Tuning a nanobody against a Collinsella NusG family protein

A phenylalanine on one of the target's helices stands out at this site, with side chains from the nanobody's CDR1 and CDR2 gathered around it. The target is a transcription termination/antitermination NusG family protein from Collinsella aerofaciens, possibly just one domain of it. All structures and binding effects here are computed, and none is measured.

Target sequence: MLVWYVIQVINGREDVVRERIERMVPADAMQELFYPQYQTEIKVHGEWVNTTKPLFPGYLICDTADPRTVQQYLLRMDDFARVLSQDGQFVPLAKEEAQLIGSFTHRGGPRSAHERGPKRR

Starting nanobody: EVQLVESGGGLVQAGGSLRLSCAASGSVSSISILGWYRQAPGKQRVVVASILNEETILYSNSVKGRFTISRDNAKNTVYLQMNSLKPEDTAVYYCWLMRGITTSYWGQGTQVTVSS

Here is the predicted structure of the unmutated complex.
Amino acid sequence: MLVWYVIQVINGREDVVRERIERMVPADAMQELFYPQYQTEIKVHGEWVNTTKPLFPGYLICDTADPRTVQQYLLRMDDFARVLSQDGQFVPLAKEEAQLIGSFTHRGGPRSAHERGPKRR
Amino acid sequence: EVQLVESGGGLVQAGGSLRLSCAASGSVSSISILGWYRQAPGKQRVVVASILNEETILYSNSVKGRFTISRDNAKNTVYLQMNSLKPEDTAVYYCWLMRGITTSYWGQGTQVTVSS
């Protein structure tokens, strides 16, 4: 069963580290990896423009059935990245947390097939 | 380090209104996601409404147009205005706060009972 896990990275390096993880971790070990963001509007020189903002800076979300394997690949990287754990165990997001984050980022919850990008605004 | 206290529940007739409040104490970030979940007897706990800021609000389909979530950052309080209440809205309503991606808090719950 696929669930969402959290990968901690250095704040400000999320996109670079995400791309590197996607190259190093085999696709069959990780169904999706994303930097959770939400869409909003800001005023620039008197005009409203659409933009995206990070929901949780310093964190990526990983859809995987095997967080141990993912962590083993992360240990080979020069970049700081680790799957969050508590008391020696990798801790997935609770169902409620995953559903809420999915809604704000316009993604569904964890699943065997991924949808990339927002489902709706 | 964060405590959530709900209030405003009670018994109301169908078609009526209630306003739930949830006061957060402790260290609350302005970027926290606040929300309301409910659990009817024998059912799973499900999301009702959630708010990141006034421009980023989500509602379940069953409550859209009837419920309004809002927050008052100065008072660290989130509200749920419930209008046009139906018996199927009967549930324990829980305030919920996500502070950072790894930390969430639940209130104790407040009973809402809607009679026909």

That phenylalanine is target F104, and numbering runs sequentially along each chain, with no antibody scheme. Swaps always refer to the binder. Each mutant is built on and compared with the incumbent, the best design so far.

I33A/L52P/L58K, in CDR1 and CDR2, comes out far behind in the prediction. All three original side chains touch target F104, with I33 and L52 also reaching target L55. The mutant has no reliable pose, but removing so much hydrophobic cover at once is a plausible cause.

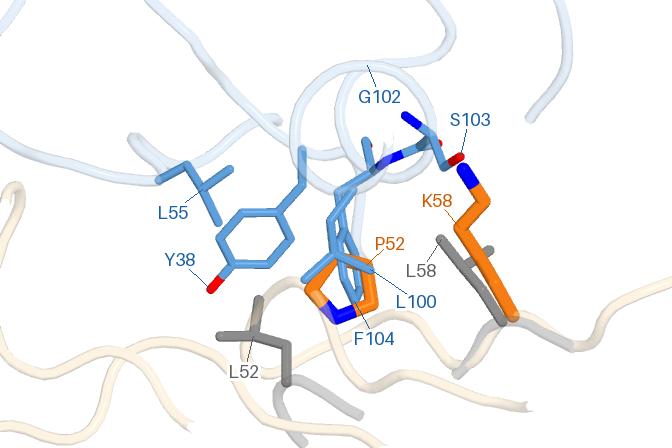
L58K and L52P, laid onto the earlier pose near target Y38, L55 and F104, with old side chains gray, new ones orange and target residues blue. These views use one predicted model apiece and draw its polar contacts as dashes; the discussion ignores those that don't recur across predictions.

With I33L/G100F, predicted affinity decreases. I33 in CDR1 sits against target L55, L100 and F104, while G100 in CDR3 only grazes target F56. Altered branching or added bulk could spoil the fit, though the pose is too uncertain to tell.

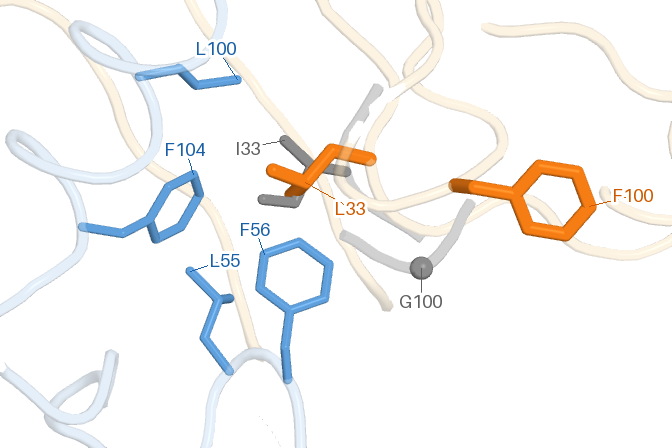
I33L and G100F with target L55, F56, L100 and F104.

I33T/I101L/S104D is computed to be strongly unfavorable, with no dependable pose. In CDR3, I101 originally fills a hydrophobic patch around target V6, F56 and Y59, and S104 hydrogen-bonds to target E97. Aspartate could repel that glutamate, while threonine makes binder position 33 more polar.

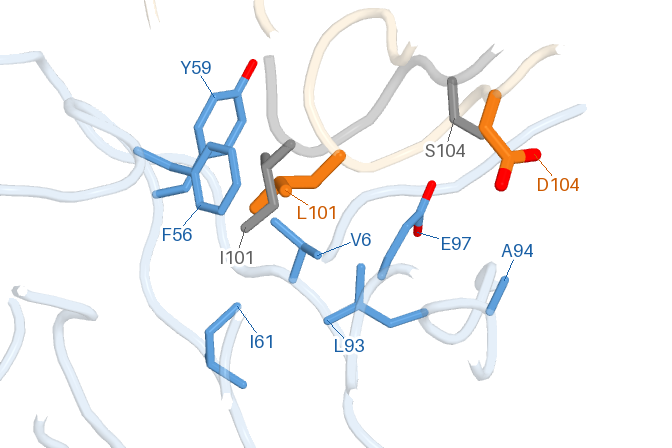
I101L and S104D with target V6, F56, Y59 and E97.

The CDR3 mutant M98A/I101L/S104T is predicted to weaken binding sharply. Alanine removes most of the methionine that lies against target F56 and E97, and the other swaps reshape nearby contact residues. No clear pose emerges to separate their effects.

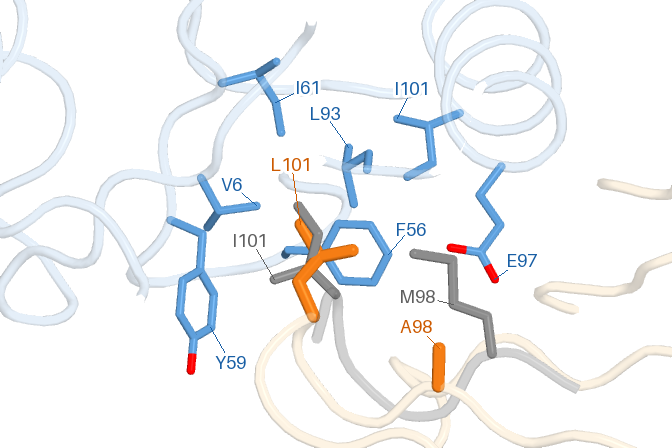
I101L and M98A with target V6, F56, Y59 and E97.

S32N/I101P/T102Y comes out ahead in the prediction and becomes the incumbent. In CDR3, T102 hardly reaches target L84, whereas Y102 spreads across target V6, L84, V91, P92 and L93. It also hydrogen-bonds to the backbone of target V91 and, through its own backbone, to target E97. P101 retains target V6, F56 and Y59, and CDR1 position 32 stays out of contact. Filling that hydrophobic surface probably helps, but the pose also shifts and binder E55 gains a hydrogen bond to target Y38, so credit is shared.

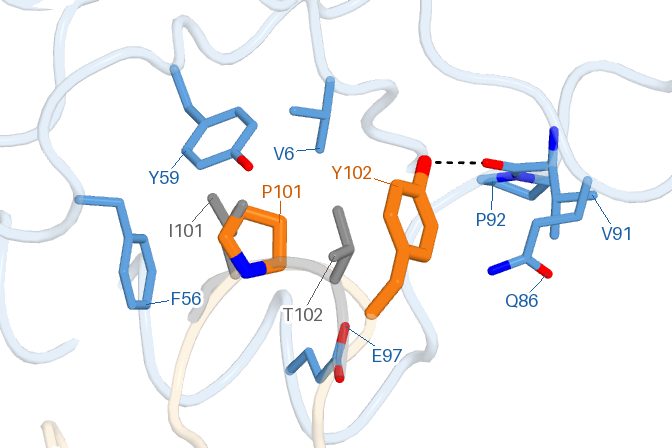
I101P and T102Y with target V6, F56, Y59, V91, P92 and E97.

Predicted affinity decreases with L58F/P101V. Valine keeps proline's partners, but F58 in CDR2 touches only target S103, giving up target F104 and A113. Binder L52 also leaves target F104, and binder N53 and E55 lose their hydrogen bonds to target Y38, suggesting that CDR2 seats less well.

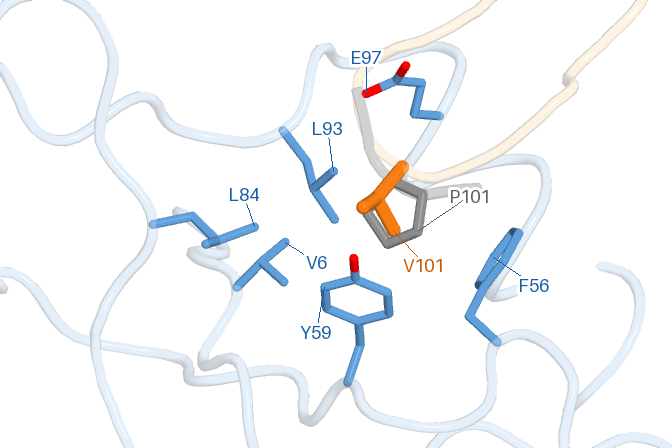
P101V with target V6, F56 and Y59.

I33Y/I57V/Y102R is computed to be unfavorable. As the pose shifts, Y33 trades target L100 and F104 for target F56 and a hydrogen bond to the L55 backbone. R102 keeps target L84 and V91 but covers less of the hydrophobic surface, likely a poor home for a charge. Position 57 in CDR2 has little contact either way.

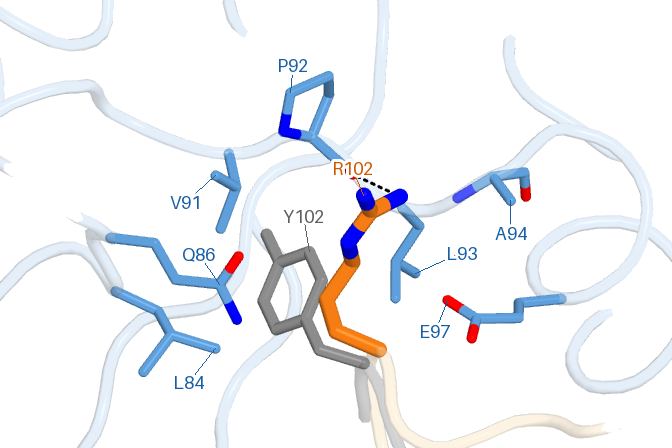
Y102R with target L84, V91, P92, L93 and E97.

I33A/Y102T comes out level in the prediction, so the incumbent stays. A33 keeps only target F104, and T102 only target V6. The shifted pose may compensate, since binder N53, T56 and W96 pick up target Y38, T40 and F104, respectively. Evidently the tyrosine's contacts are not indispensable.

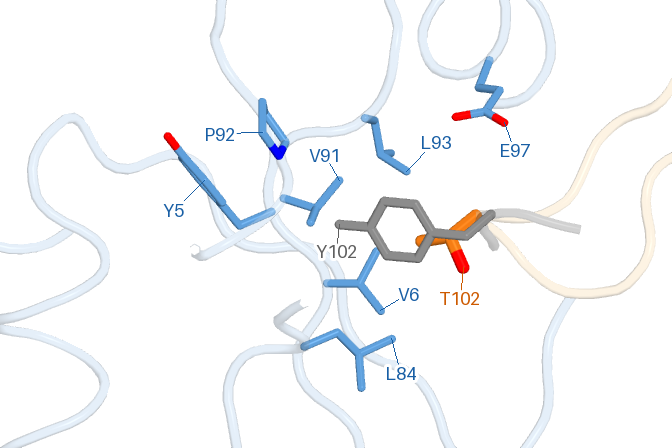
Y102T with target V6, L84, V91, P92 and L93.

E55D/Y59D/G100I is predicted to weaken binding greatly. E55 in CDR2 hydrogen-bonds to target Y38 and forms a salt bridge with target K53, and the shorter aspartate does neither. Binder position 59 is peripheral. I100 gains target F56 and Y59, but the salt bridge from framework R45 to target E96 disappears, as does the bond from Y102's backbone to target E97. The new packing apparently cannot repay these polar losses.

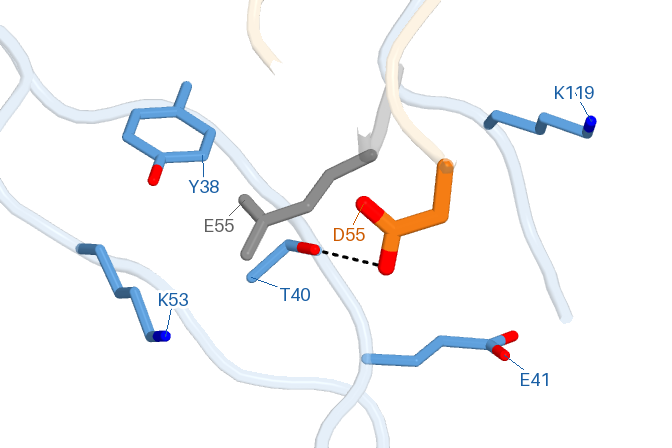
E55D with target Y38, T40 and K53.

For I33F/E55Q/P101D, predicted affinity decreases steeply, and no trustworthy pose remains. The swaps enlarge a CDR1 contact, neutralize a partner of target K53, and put a charge where proline meets target V6, F56 and Y59. Any of these could be costly.

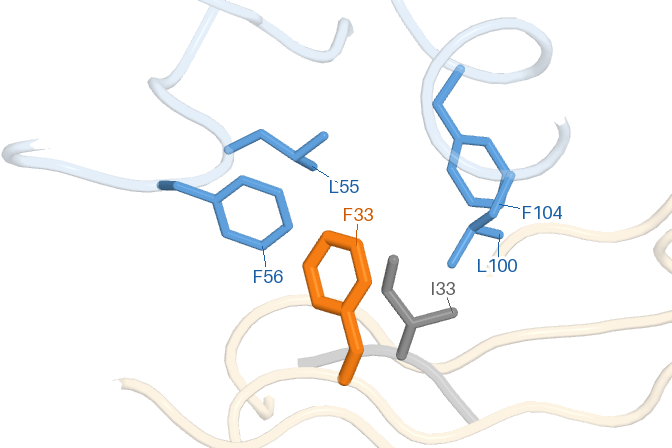
I33F with target L55, F56, L100 and F104.

Y59A/Y102F/S104Q falls behind in the prediction. F102 preserves the ring's packing but, lacking a hydroxyl, loses the bond to the target V91 backbone. Q104 still bonds to target E97, and A59 has no steady partner. The pose shifts, breaking the polar links from framework Y37 and R45 to target E96, so the hydroxyl alone cannot be blamed.

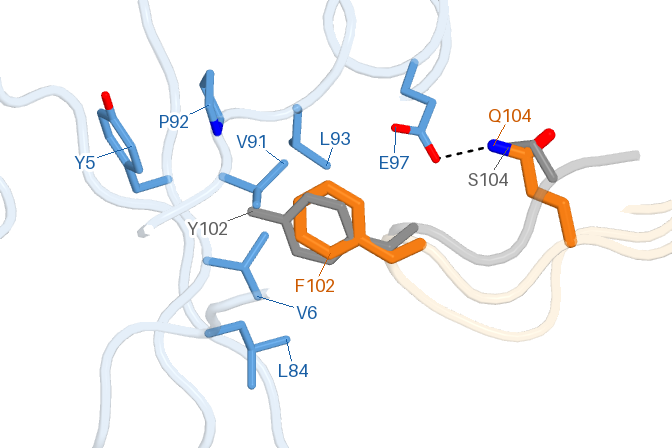
Y102F and S104Q with target V6, L84, V91, P92 and E97.

I57N/Y59R/G100K is computed to be about neutral and is not kept. N57 gains a backbone hydrogen bond with target G117, K100 rests on target F56, and R59 only brushes the target's tail. Meanwhile binder E55 loses its links to target Y38 and K53, so gains and losses may cancel.

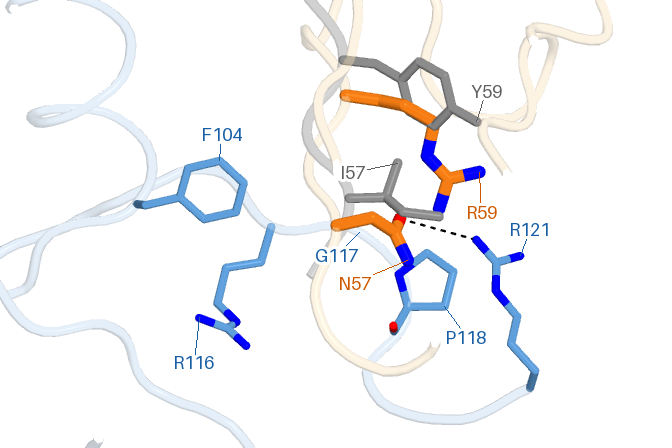
Y59R and I57N with target R116, G117 and P118.

E54D/L58K, both in CDR2, is predicted to strengthen binding and takes over as the incumbent. E54 has no steady partner, but D54 lies against target Y38, hydrogen-bonds to it and forms a salt bridge with target K53. The shorter acid seems well placed, replacing binder N53 and E55 as that tyrosine's hydrogen-bond partner. K58 retains leucine's contacts with target S103 and F104, presumably through its aliphatic stem. Neither swap is tested alone.

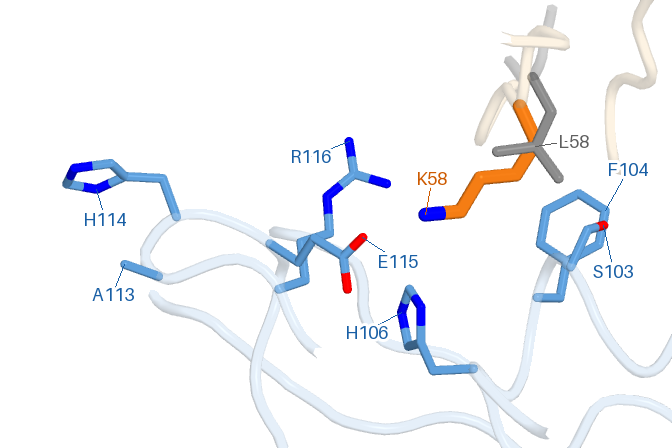
L58K with target S103, F104 and A113.

D54N/S104T is computed to be unfavorable. T104 preserves the hydrogen bond to target E97, while N54 loses both target Y38 and K53. Since asparagine is about the size of aspartate, the missing charge is the likelier explanation.

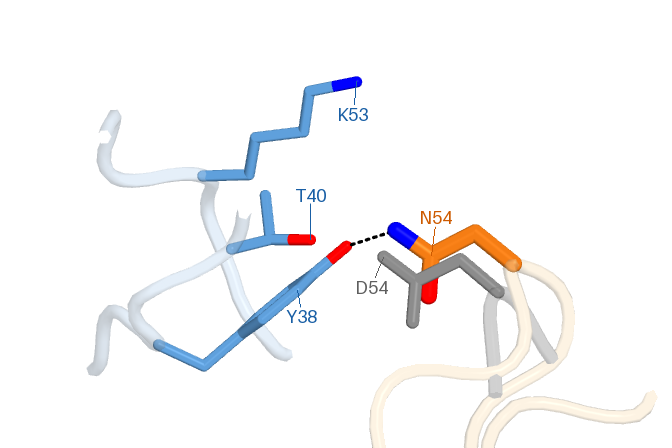
D54N with target Y38, T40 and K53.

L52S/G100Y/S104K lands far behind in the prediction, without a credible pose. L52 in CDR2 spans target Y38, L55 and F104, which a small polar serine could hardly do. The two bulkier CDR3 residues, replacing ones near target F56 and E97, may add to the trouble.

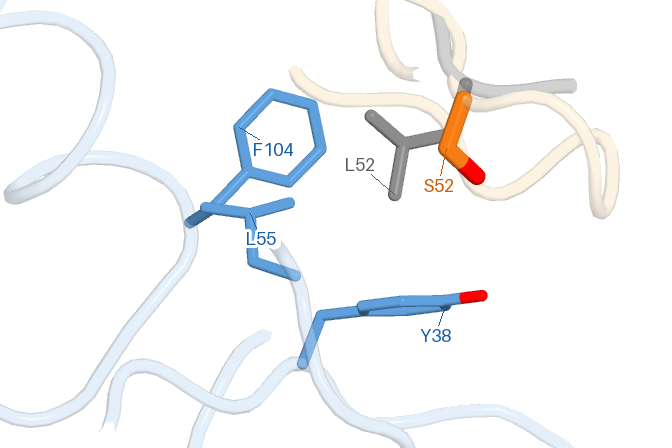
L52S with target Y38, L55 and F104.

Predicted affinity is essentially unchanged with I33A/Y102L, and the incumbent holds. A33 largely withdraws from target F56 and L100. L102 keeps target L84, V91 and L93 and the backbone bond to target E97, while framework R45 gains a backbone hydrogen bond to target Q99. Leucine appears to cover enough of the surface in this pairing.

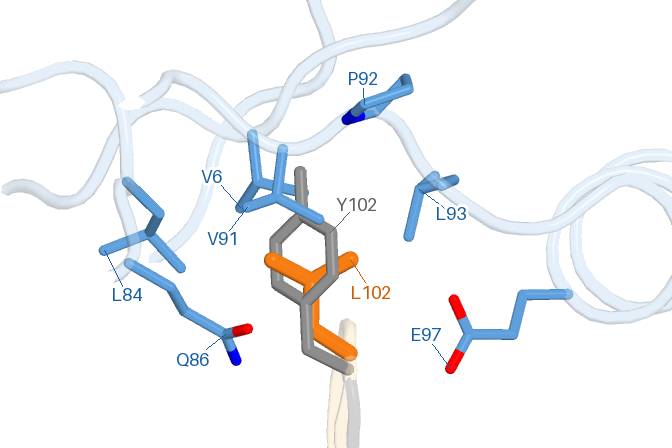
Y102L with target L84, V91, L93 and E97.

D54G/Y102T is predicted to weaken binding. Glycine gives up target Y38 and K53, and threonine touches only target V91 in a shifted pose. Because Y102T is tolerated earlier alongside I33A, suspicion falls more on the lost aspartate, though the backgrounds differ.

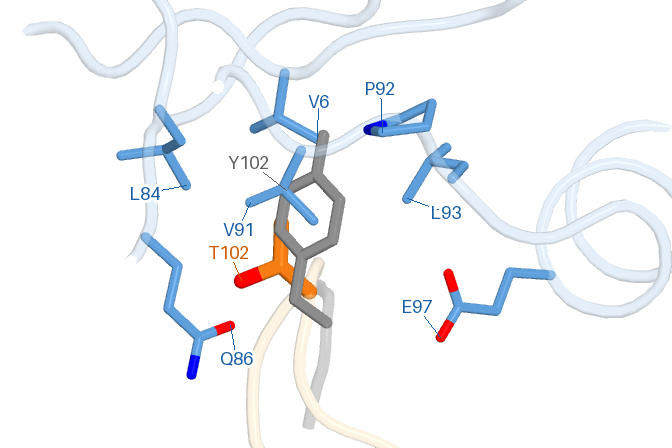
Y102T with target V6, L84, V91, P92 and L93.

G100S/Y102T/S104T, all in CDR3, comes out behind in the prediction. S100 only skims target F56 and Y59, T104 keeps its bond to target E97, and T102 retains just target V6. Binder N32 and I33 gain contacts with target L55, seemingly too little to offset the changes in CDR3.

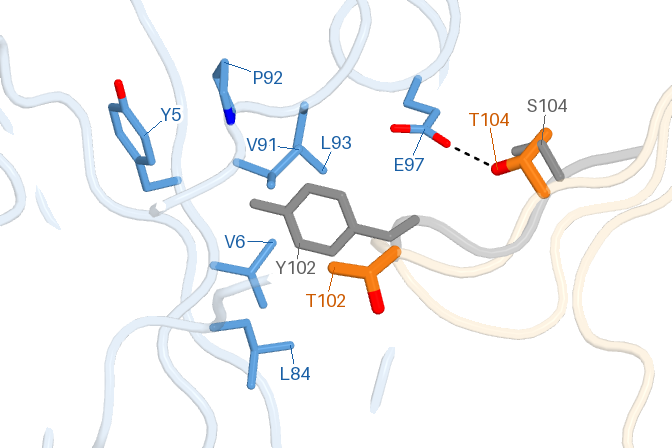
Y102T and S104T with target V6, L84, V91 and E97.

With L52I/N53G in CDR2, predicted affinity decreases markedly. I52 touches the same target Y38, L55 and F104 as leucine, and position 53 has no steady contact before or after. The visible loss is next door, where D54 lets go of target Y38 and K53. Beta branching or glycine's flexibility may disturb the loop that positions it.

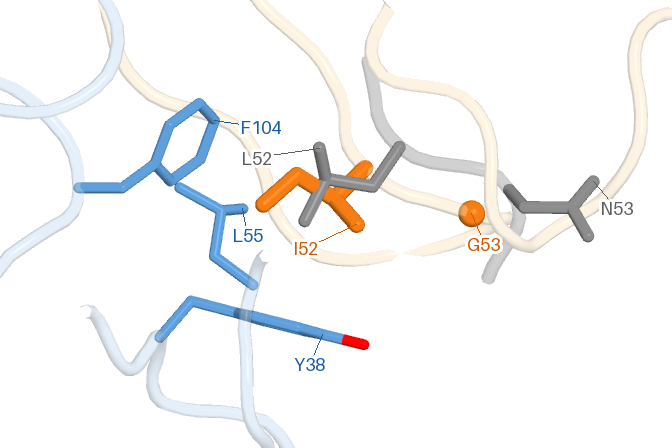
L52I and N53G with target Y38, L55 and F104.

The best design overall is therefore S32N/E54D/L58K/I101P/T102Y. It comes out far ahead of the start in the prediction, with moderate confidence in the modelled interface.

Final nanobody: EVQLVESGGGLVQAGGSLRLSCAASGSVSSINILGWYRQAPGKQRVVVASILNDETIKYSNSVKGRFTISRDNAKNTVYLQMNSLKPEDTAVYYCWLMRGPYTSYWGQGTQVTVSS

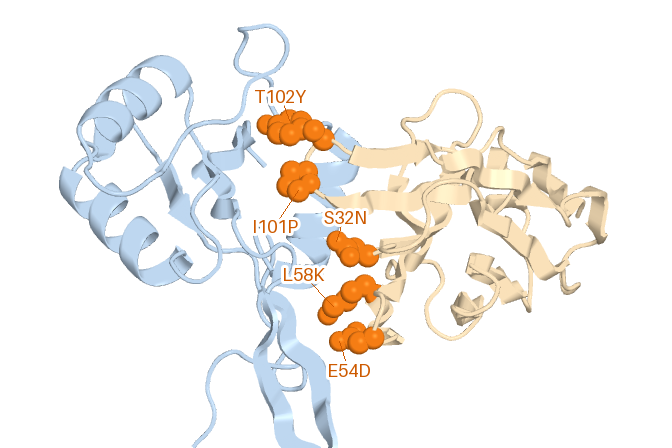
The final complex, with the target pale blue, the binder pale orange and side chains that differ from the start as orange spheres.

For this target, the predictions favor an acidic CDR2 residue that reaches target Y38 and K53, best supplied here by D54, with L52 and N53 left intact beside it. Target F104 takes nonpolar cover from L52 and the stem of K58. In CDR3, M98 and P101 cover target F56, and Y102 lies across target V6, L84 and V91 through L93, although leucine or threonine there breaks even when paired with I33A. The target's acidic E96 and E97 call for polar partners, namely framework Y37 and R45, S104 and the CDR3 backbone.

The predictions argue against removing the charge at binder position 54, shortening E55, replacing L52, or putting charges at 101 and 102. Bulk at 100 never brings a predicted gain, and every mutant that changes S104 falls behind. All of these swaps come in combinations, so each warning is an inference.